Q: The target is the bacterial large ribosomal subunit protein uL24: MYLKTGDKVIVTCGKDKNKQGKITEVLRSKDKVVVEGVNIIKKHIKPTNGNDGGIIEVEAPIHVSNVMLIDPKTNKRTRIGKELDKNGKKVRVTKKSNSKLD
The starting binder is a nanobody, numbered sequentially along its chain: QVQLQESGGGLVQAGGSLRLSCAKSGRLPGFRHIGWFRQAPGKEREFVAAINWYIGSTNYADSVKGRFTILRDKGMNTAYLQMNSLEPEDTAVYYCAAAALRSTDASRYYFWGQGTQVTVSS

Here is the predicted structure of the unmutated complex.
Amino acid sequence: MYLKTGDKVIVTCGKDKNKQGKITEVLRSKDKVVVEGVNIIKKHIKPTNGNDGGIIEVEAPIHVSNVMLIDPKTNKRTRIGKELDKNGKKVRVTKKSNSKLD
Amino acid sequence: QVQLQESGGGLVQAGGSLRLSCAKSGRLPGFRHIGWFRQAPGKEREFVAAINWYIGSTNYADSVKGRFTILRDKGMNTAYLQMNSLEPEDTAVYYCAAAALRSTDASRYYFWGQGTQVTVSS
């Protein structure tokens, strides 16, 4: 998985299709990401230490197959490719505009 | 146990600076944001600043933009509010709070510290 925290993505299918947001968390072992404003569910928080608890809304993880990166140069969805930097390390680039993401 | 503990409040002259700290301990379910709110006597609690804990993006109330800076140190598990160019109107109890979703609405923050008093004298 080549997506990273901070990447801007668009949801490509499901109930949140066409929503855009930044990735806040990457769950690499499950191929899932958490995206701002996407896949909002309700969660029960137990009361603790003088705070009452209750039901809150949270952004739940979604599978990476349901998102695409938004190219920072063109603001359009793009696939991600790779290039080598001068030190031989792989860096991510957008296929749409060849913008470096790293 | 989950705790948010504010510190760094006190008395300061107008034009001065203070740094508030908000130490976080324990696990906060769904946690993504730390916010600072303040409440002056006879007024409603108002939004000051918030930071996304993971990506570091910030937002500020218009009344504090350019004067206040919110920061977080994930290694120290602590958020900060650097307050510069303080004015008497900044006098309030300052609270840190945690939320899952980004919001300027206090009702969206599900866990709160006890508050620390900031008093700005003219």
Where do they meet?

A: On target strands carrying Lys22, Thr24, Glu25 and Ile56 to Glu59, and a loop carrying Ile45, Asn49 and Asn51. The nanobody's CDR3 lies against Ile56 to Glu59 and that loop, CDR2 meets Lys22 and Thr24, and Arg32 in CDR1 pairs with Glu25. All structures and outcomes here are model predictions, so experiments might show something different. Each design is compared with its parent, the best one up to that point.

Q: The binder's Tyr110, in CDR3, rests against target Ile45 and Ile56. What does Tyr110Leu do?

A: It ranks worse. Leucine makes a backbone hydrogen bond to target Asn51 but loses both isoleucines, and neighbouring contacts shift. Although hydrophobic, it probably cannot cover the surface that the ring does.

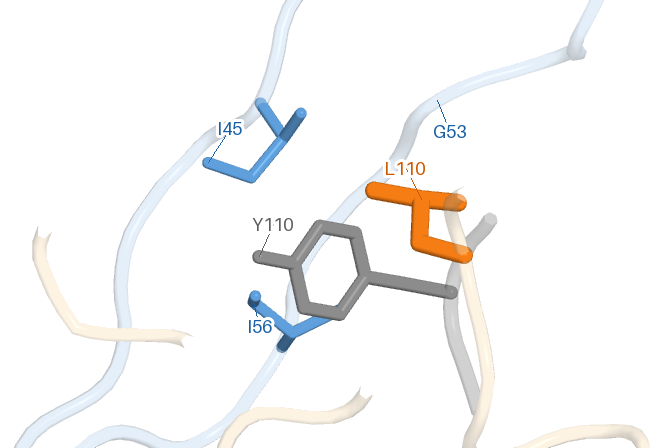
Tyr110Leu near Ile45 and Ile56, with the old side chain gray, the new one orange and target residues blue. Only one of the repeated predictions is pictured each time, with dashes for its possible hydrogen bonds; the text counts only contacts that most of the models share.

Q: Arg102, also in CDR3, has no lasting contact with the target. How does Arg102Gln fare?

A: Predicted binding is essentially unchanged. Glutamine finds no partner either, and the binder's Arg108 loses its salt bridge to target Glu57 while contacts form elsewhere. Arg102 stays.

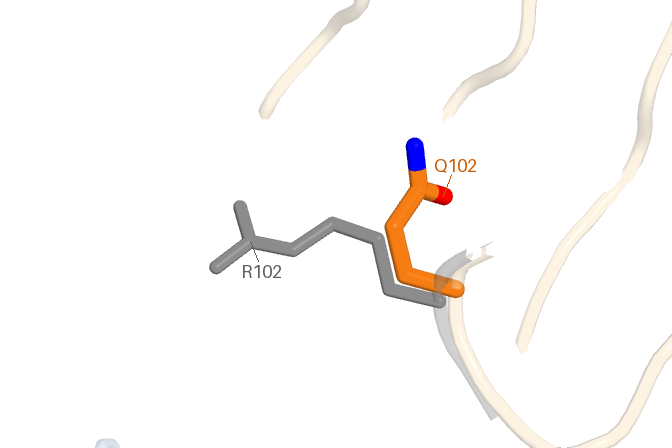
Arg102Gln, with no target residue near enough to draw.

Q: Tyr54, in CDR2, only grazes target Thr24. What about Tyr54Asn?

A: Predicted affinity increases, and this design becomes the parent. Asparagine sits against Thr24 and hydrogen-bonds to its backbone, while the binder's Arg32 gains contact with target Val34. A short amide seems well suited to reaching the exposed backbone of this strand.

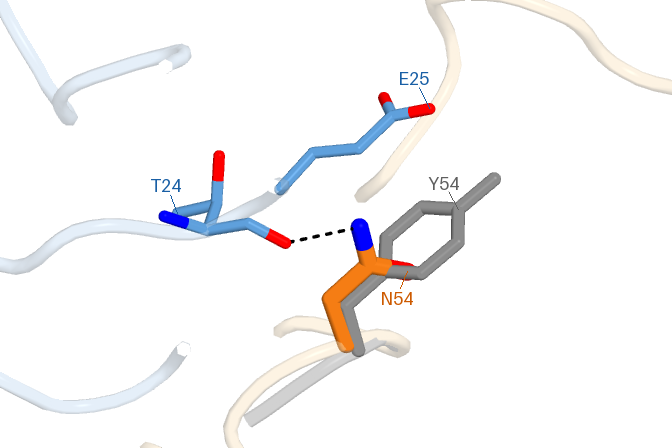
Tyr54Asn beside target Thr24 and Glu25.

Q: Nearby in CDR2, Ser57 makes no consistent target contact. What comes of Ser57Glu?

A: It ranks about the same, so serine stays. Glutamate forms a salt bridge with target Lys22 but also comes close to the like-charged Glu36. The attraction and repulsion may cancel.

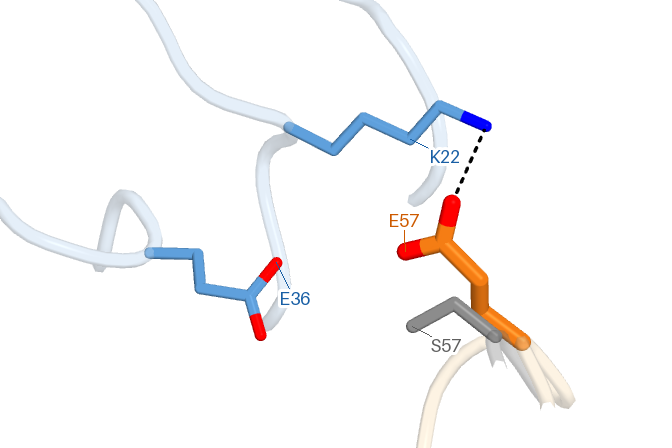
Ser57Glu with target Lys22 and Glu36.

Q: In this parent, Tyr110 lies against target Asn51 and Ile56. What is the effect of Tyr110Gln?

A: The design is predicted to bind more weakly. Glutamine still touches Ile56, and its backbone hydrogen-bonds to Asn51. A flexible polar side chain is probably a poorer cover for this hydrophobic surface than a broad ring.

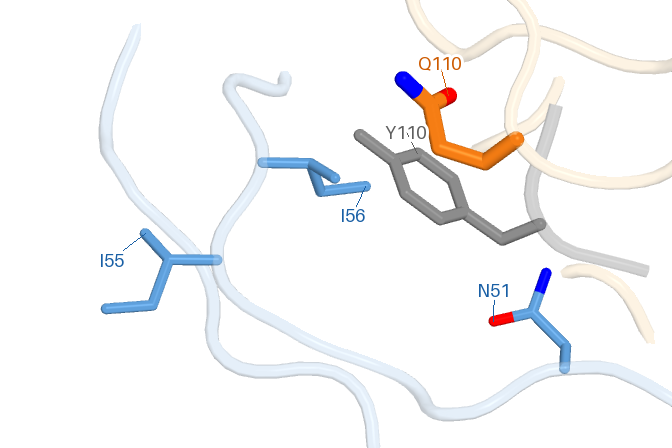
Tyr110Gln with the target's Asn51, Ile55 and Ile56.

Q: The binder's Asn54 touches target Thr24 and bonds to its backbone. What happens with Asn54His?

A: Predicted binding is reduced. Histidine contacts Thr24 and Glu25, but the hydrogen bond is gone. Its ring can form such bonds in principle, so the likely problem is geometry.

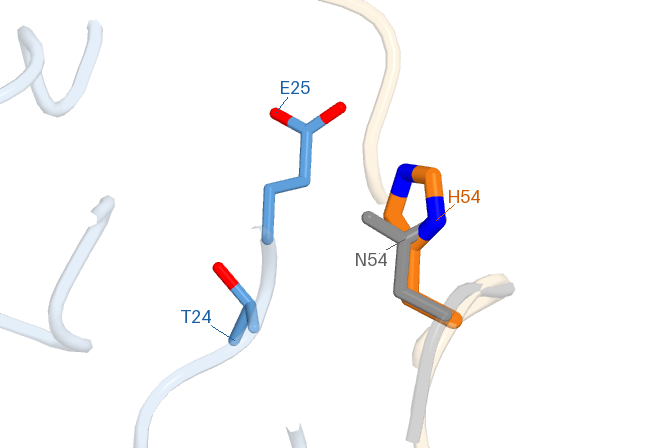
Asn54His next to target Thr24 and Glu25.

Q: Pro29, in CDR1, brushes target Lys43. How does Pro29Asp compare?

A: It ranks level with the parent, which is kept. Aspartate also just brushes Lys43 and forms no salt bridge. Having an opposite charge nearby apparently does little unless the two groups actually pair.

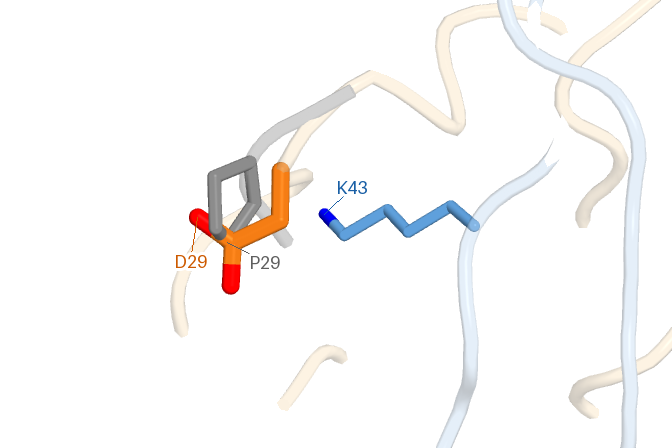
Pro29Asp near target Lys43.

Q: Phe111, in CDR3, lightly touches target Ile45, Thr48, Asn49 and Asn51. What does Phe111Val do?

A: Predicted affinity holds steady, and phenylalanine stays. Valine settles against Asn51. The ring's glancing contacts seem to add little that a smaller side chain cannot supply.

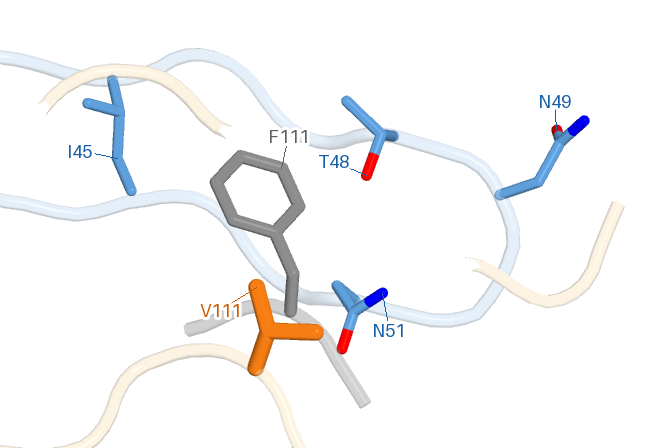
Phe111Val with target Ile45, Thr48, Asn49 and Asn51.

Q: With Tyr110 still against target Asn51 and Ile56, what about Tyr110Asp?

A: It ranks far worse. Only a backbone hydrogen bond to Asn51 remains, and the Ile56 contact disappears. Aspartate is short and charged, so it probably leaves the hydrophobic patch uncovered while being costly to shield from water.

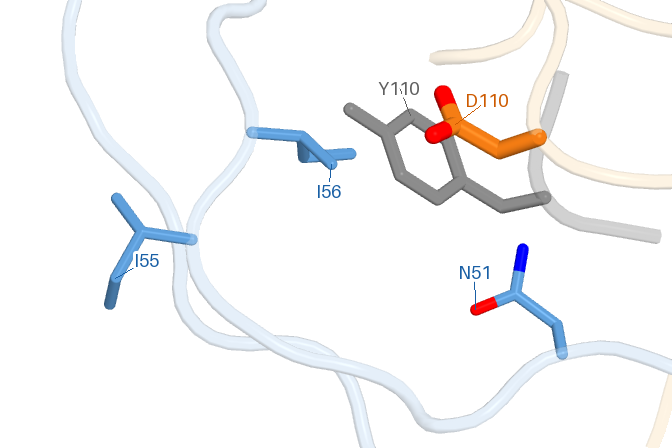
Tyr110Asp with the target's Asn51, Ile55 and Ile56.

Q: The binder's Ser57 still has no regular partner on the target. How does Ser57Phe turn out?

A: This replacement is expected to reduce affinity. Phenylalanine makes no lasting contact either, so the contacts do not explain the drop.

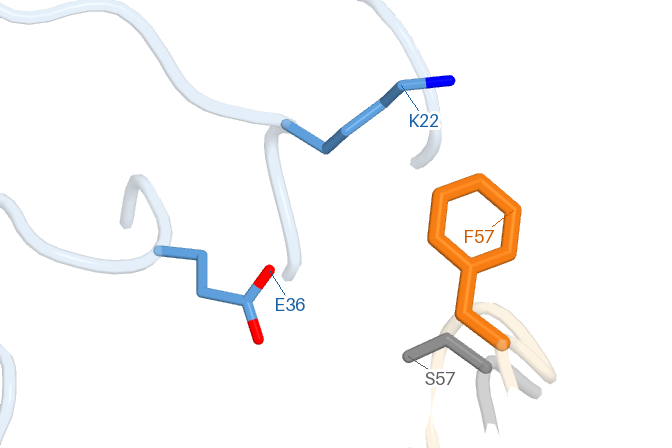
Ser57Phe near target Lys22 and Glu36.

Q: Asn52, in CDR2, makes marginal contact with target Thr24 and Glu36. What follows from Asn52Leu?

A: The design is predicted to bind more tightly and becomes the parent, carrying both Leu52 and Asn54. Leucine nestles against Thr24, and the binder's Val2 gains a backbone hydrogen bond to target Asn49. Threonine has a methyl group, which plausibly suits a nonpolar neighbour better than a loosely engaged amide.

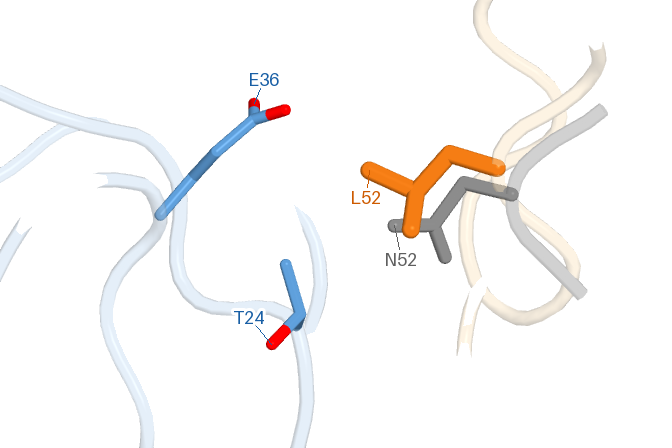
Asn52Leu with target Thr24 and Glu36.

Q: Leu101, in CDR3, contacts target Ile40, Glu57, Val58 and Glu59. What does Leu101Arg do?

A: Predicted affinity decreases. Arginine forms salt bridges with both glutamates and still touches Ile40, but it loses Val58. The binder's Arg108 also loses its bridge to Glu57, and its Ile55 leaves target Lys22. Despite the acidic surroundings, leucine's nonpolar fit seems worth more than the new charge pairs, one of which merely takes over an existing partner.

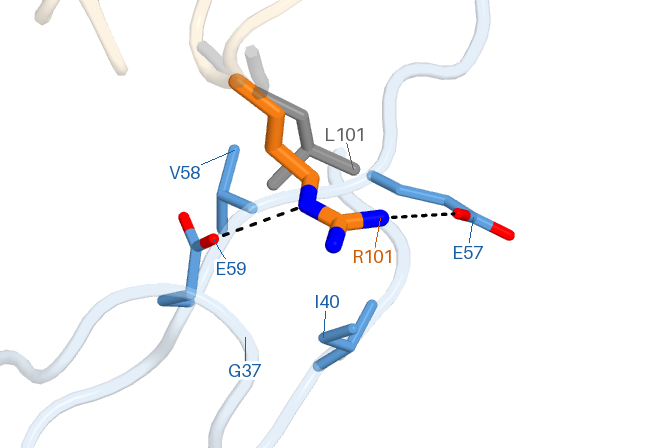
Leu101Arg among target Ile40, Glu57, Val58 and Glu59.

Q: Asp105, further along CDR3, has no stable target contact. What about Asp105Glu?

A: Predicted binding is unchanged, and aspartate stays. Glutamate does not engage the target either, so lengthening the side chain while keeping its charge probably alters little.

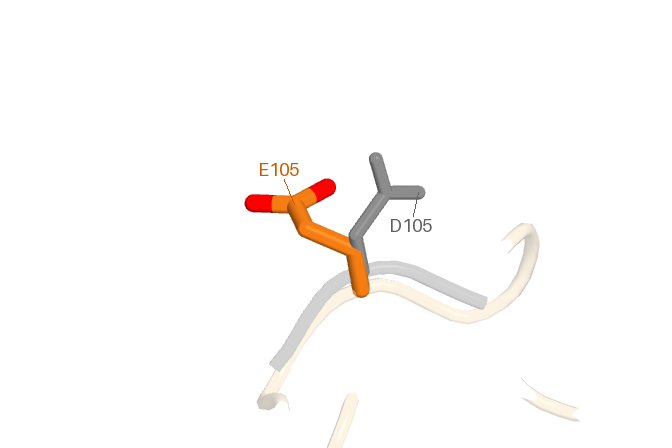
Asp105Glu, with no target residue within drawing range.

Q: Asn54 in this parent bonds to the backbone of target Thr24. How does Asn54Leu fare?

A: It ranks worse. Leucine touches target Glu25, but its side chain cannot hydrogen-bond. The binder's Ile55 also loses target Lys22, and Leu101 loses Ile40. Tyrosine, histidine and leucine all lack asparagine's bond here and all rank below it, which suggests that the bond is what counts.

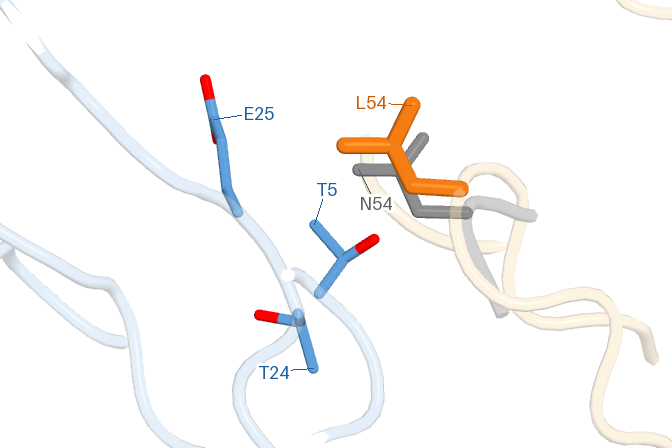
Asn54Leu with target Thr5, Thr24 and Glu25.

Q: Tyr110 now sits against target Ile45 and Ile56. What is the result of Tyr110Pro?

A: Predicted binding is reduced. Proline keeps Ile45 and makes a backbone hydrogen bond to Asn51, but gives up Ile56, which the binder's Phe31 now touches. The binder's Val2 and Pro29 lose their hold on the target loop. Proline's compact ring is probably too small to span both isoleucines.

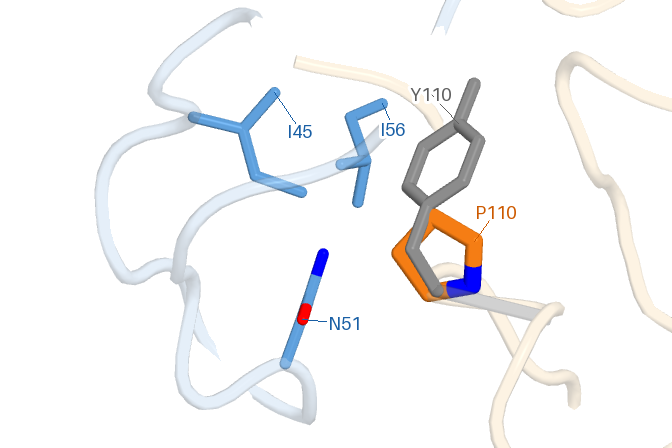
Tyr110Pro with target Ile45, Asn51 and Ile56.

Q: The binder's Leu101 still lies among target Ile40, Glu57, Val58 and Glu59. What comes of Leu101His?

A: It ranks far worse, and leucine stays. The predictions give no reliable arrangement of the complex, so there are no new contacts to interpret. A flat, polar ring may fit poorly where leucine meets Ile40 and Val58, which would be consistent with arginine also ranking below leucine.

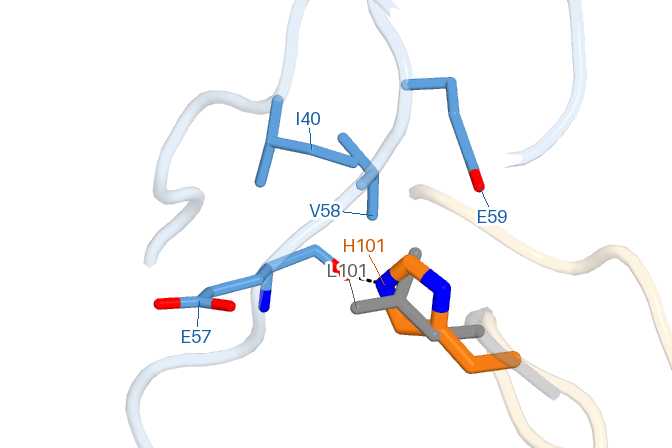
Leu101His with target Ile40, Glu57, Val58 and Glu59.

Q: And Tyr110Gln in this parent, where the tyrosine touches target Ile45 and Ile56?

A: Predicted affinity decreases, as it does before Leu52 is added. Glutamine keeps only Ile56. The binder's Phe31 gains contact there too, but Val2, Pro29 and Leu101 lose their contacts with target Asn49, Ile45 and Ile40, respectively. Again the broad ring seems hard to replace.

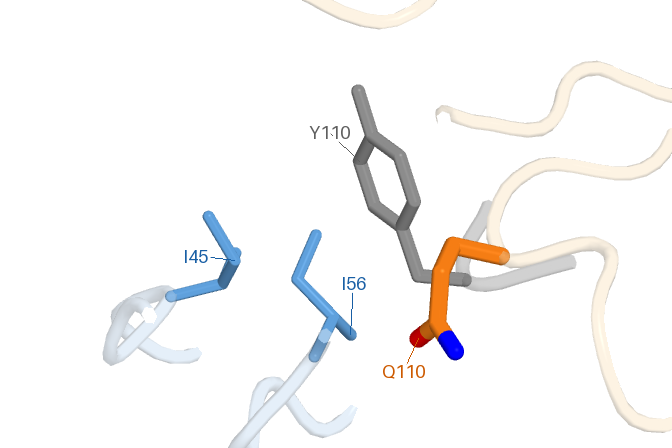
Tyr110Gln beside target Ile45 and Ile56.

Q: Arg32, in CDR1, forms salt bridges with target Glu25 and Glu59, touches Val34 and hydrogen-bonds to the backbone of Glu59. What does Arg32Trp do?

A: It ranks about the same, so arginine stays. Tryptophan gives up all of those contacts and rests on target Ile56. The binder's Gly30 gains a backbone hydrogen bond to Glu25 and Phe31 meets Thr24 and Glu25, while Val2, Pro29 and Phe111 lose contact with the target loop. CDR1 seems to find another way to sit, with the gains roughly offsetting the losses.

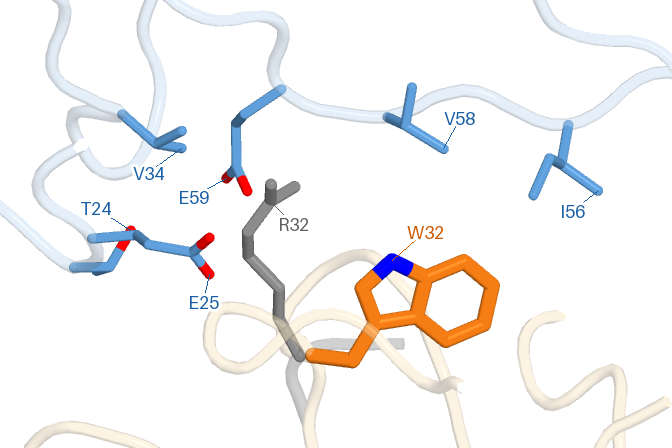
Arg32Trp with target Thr24, Glu25, Val34, Ile56, Val58 and Glu59.

Q: Which design ranks best overall?

A: The one carrying Tyr54Asn and Asn52Leu, both in CDR2. It ranks far better than the starting nanobody, and its predicted interface is moderately confident. Its sequence is: QVQLQESGGGLVQAGGSLRLSCAKSGRLPGFRHIGWFRQAPGKEREFVAAILWNIGSTNYADSVKGRFTILRDKGMNTAYLQMNSLEPEDTAVYYCAAAALRSTDASRYYFWGQGTQVTVSS

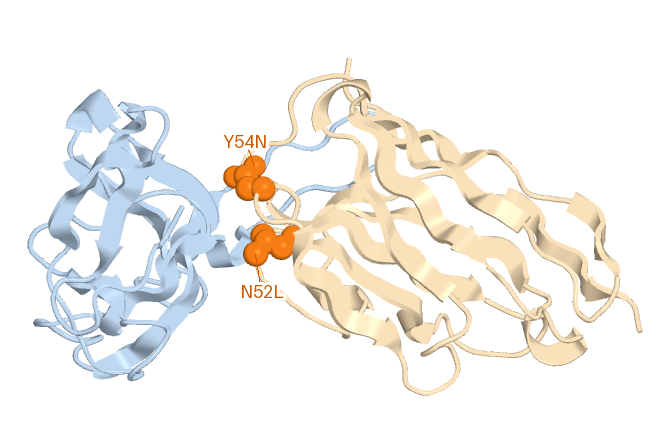
The whole final complex, with the target pale blue, the binder pale orange and the side chains that differ from the start as orange spheres.

Q: What does this target want from a binder?

A: The predictions favor two hydrophobic anchors in CDR3: the broad ring of Tyr110 over target Ile45 and Ile56, and the nonpolar Leu101 against target Ile40 and the stretch from Glu57 to Glu59. In CDR2 they favor a short amide at position 54, bonded to the backbone of target Thr24, with a leucine at position 52 resting against that same threonine.

They disfavor smaller or more polar side chains at binder position 110, aspartate above all, and histidine or arginine at 101. They also count against losing the hydrogen bond at 54 and against phenylalanine at 57. Positions 29, 32, 102, 105 and 111 each tolerate the one replacement tried. New salt bridges at 57 and 101 bring no predicted gain, so nonpolar fit and a well-placed hydrogen bond look more useful here than added charge.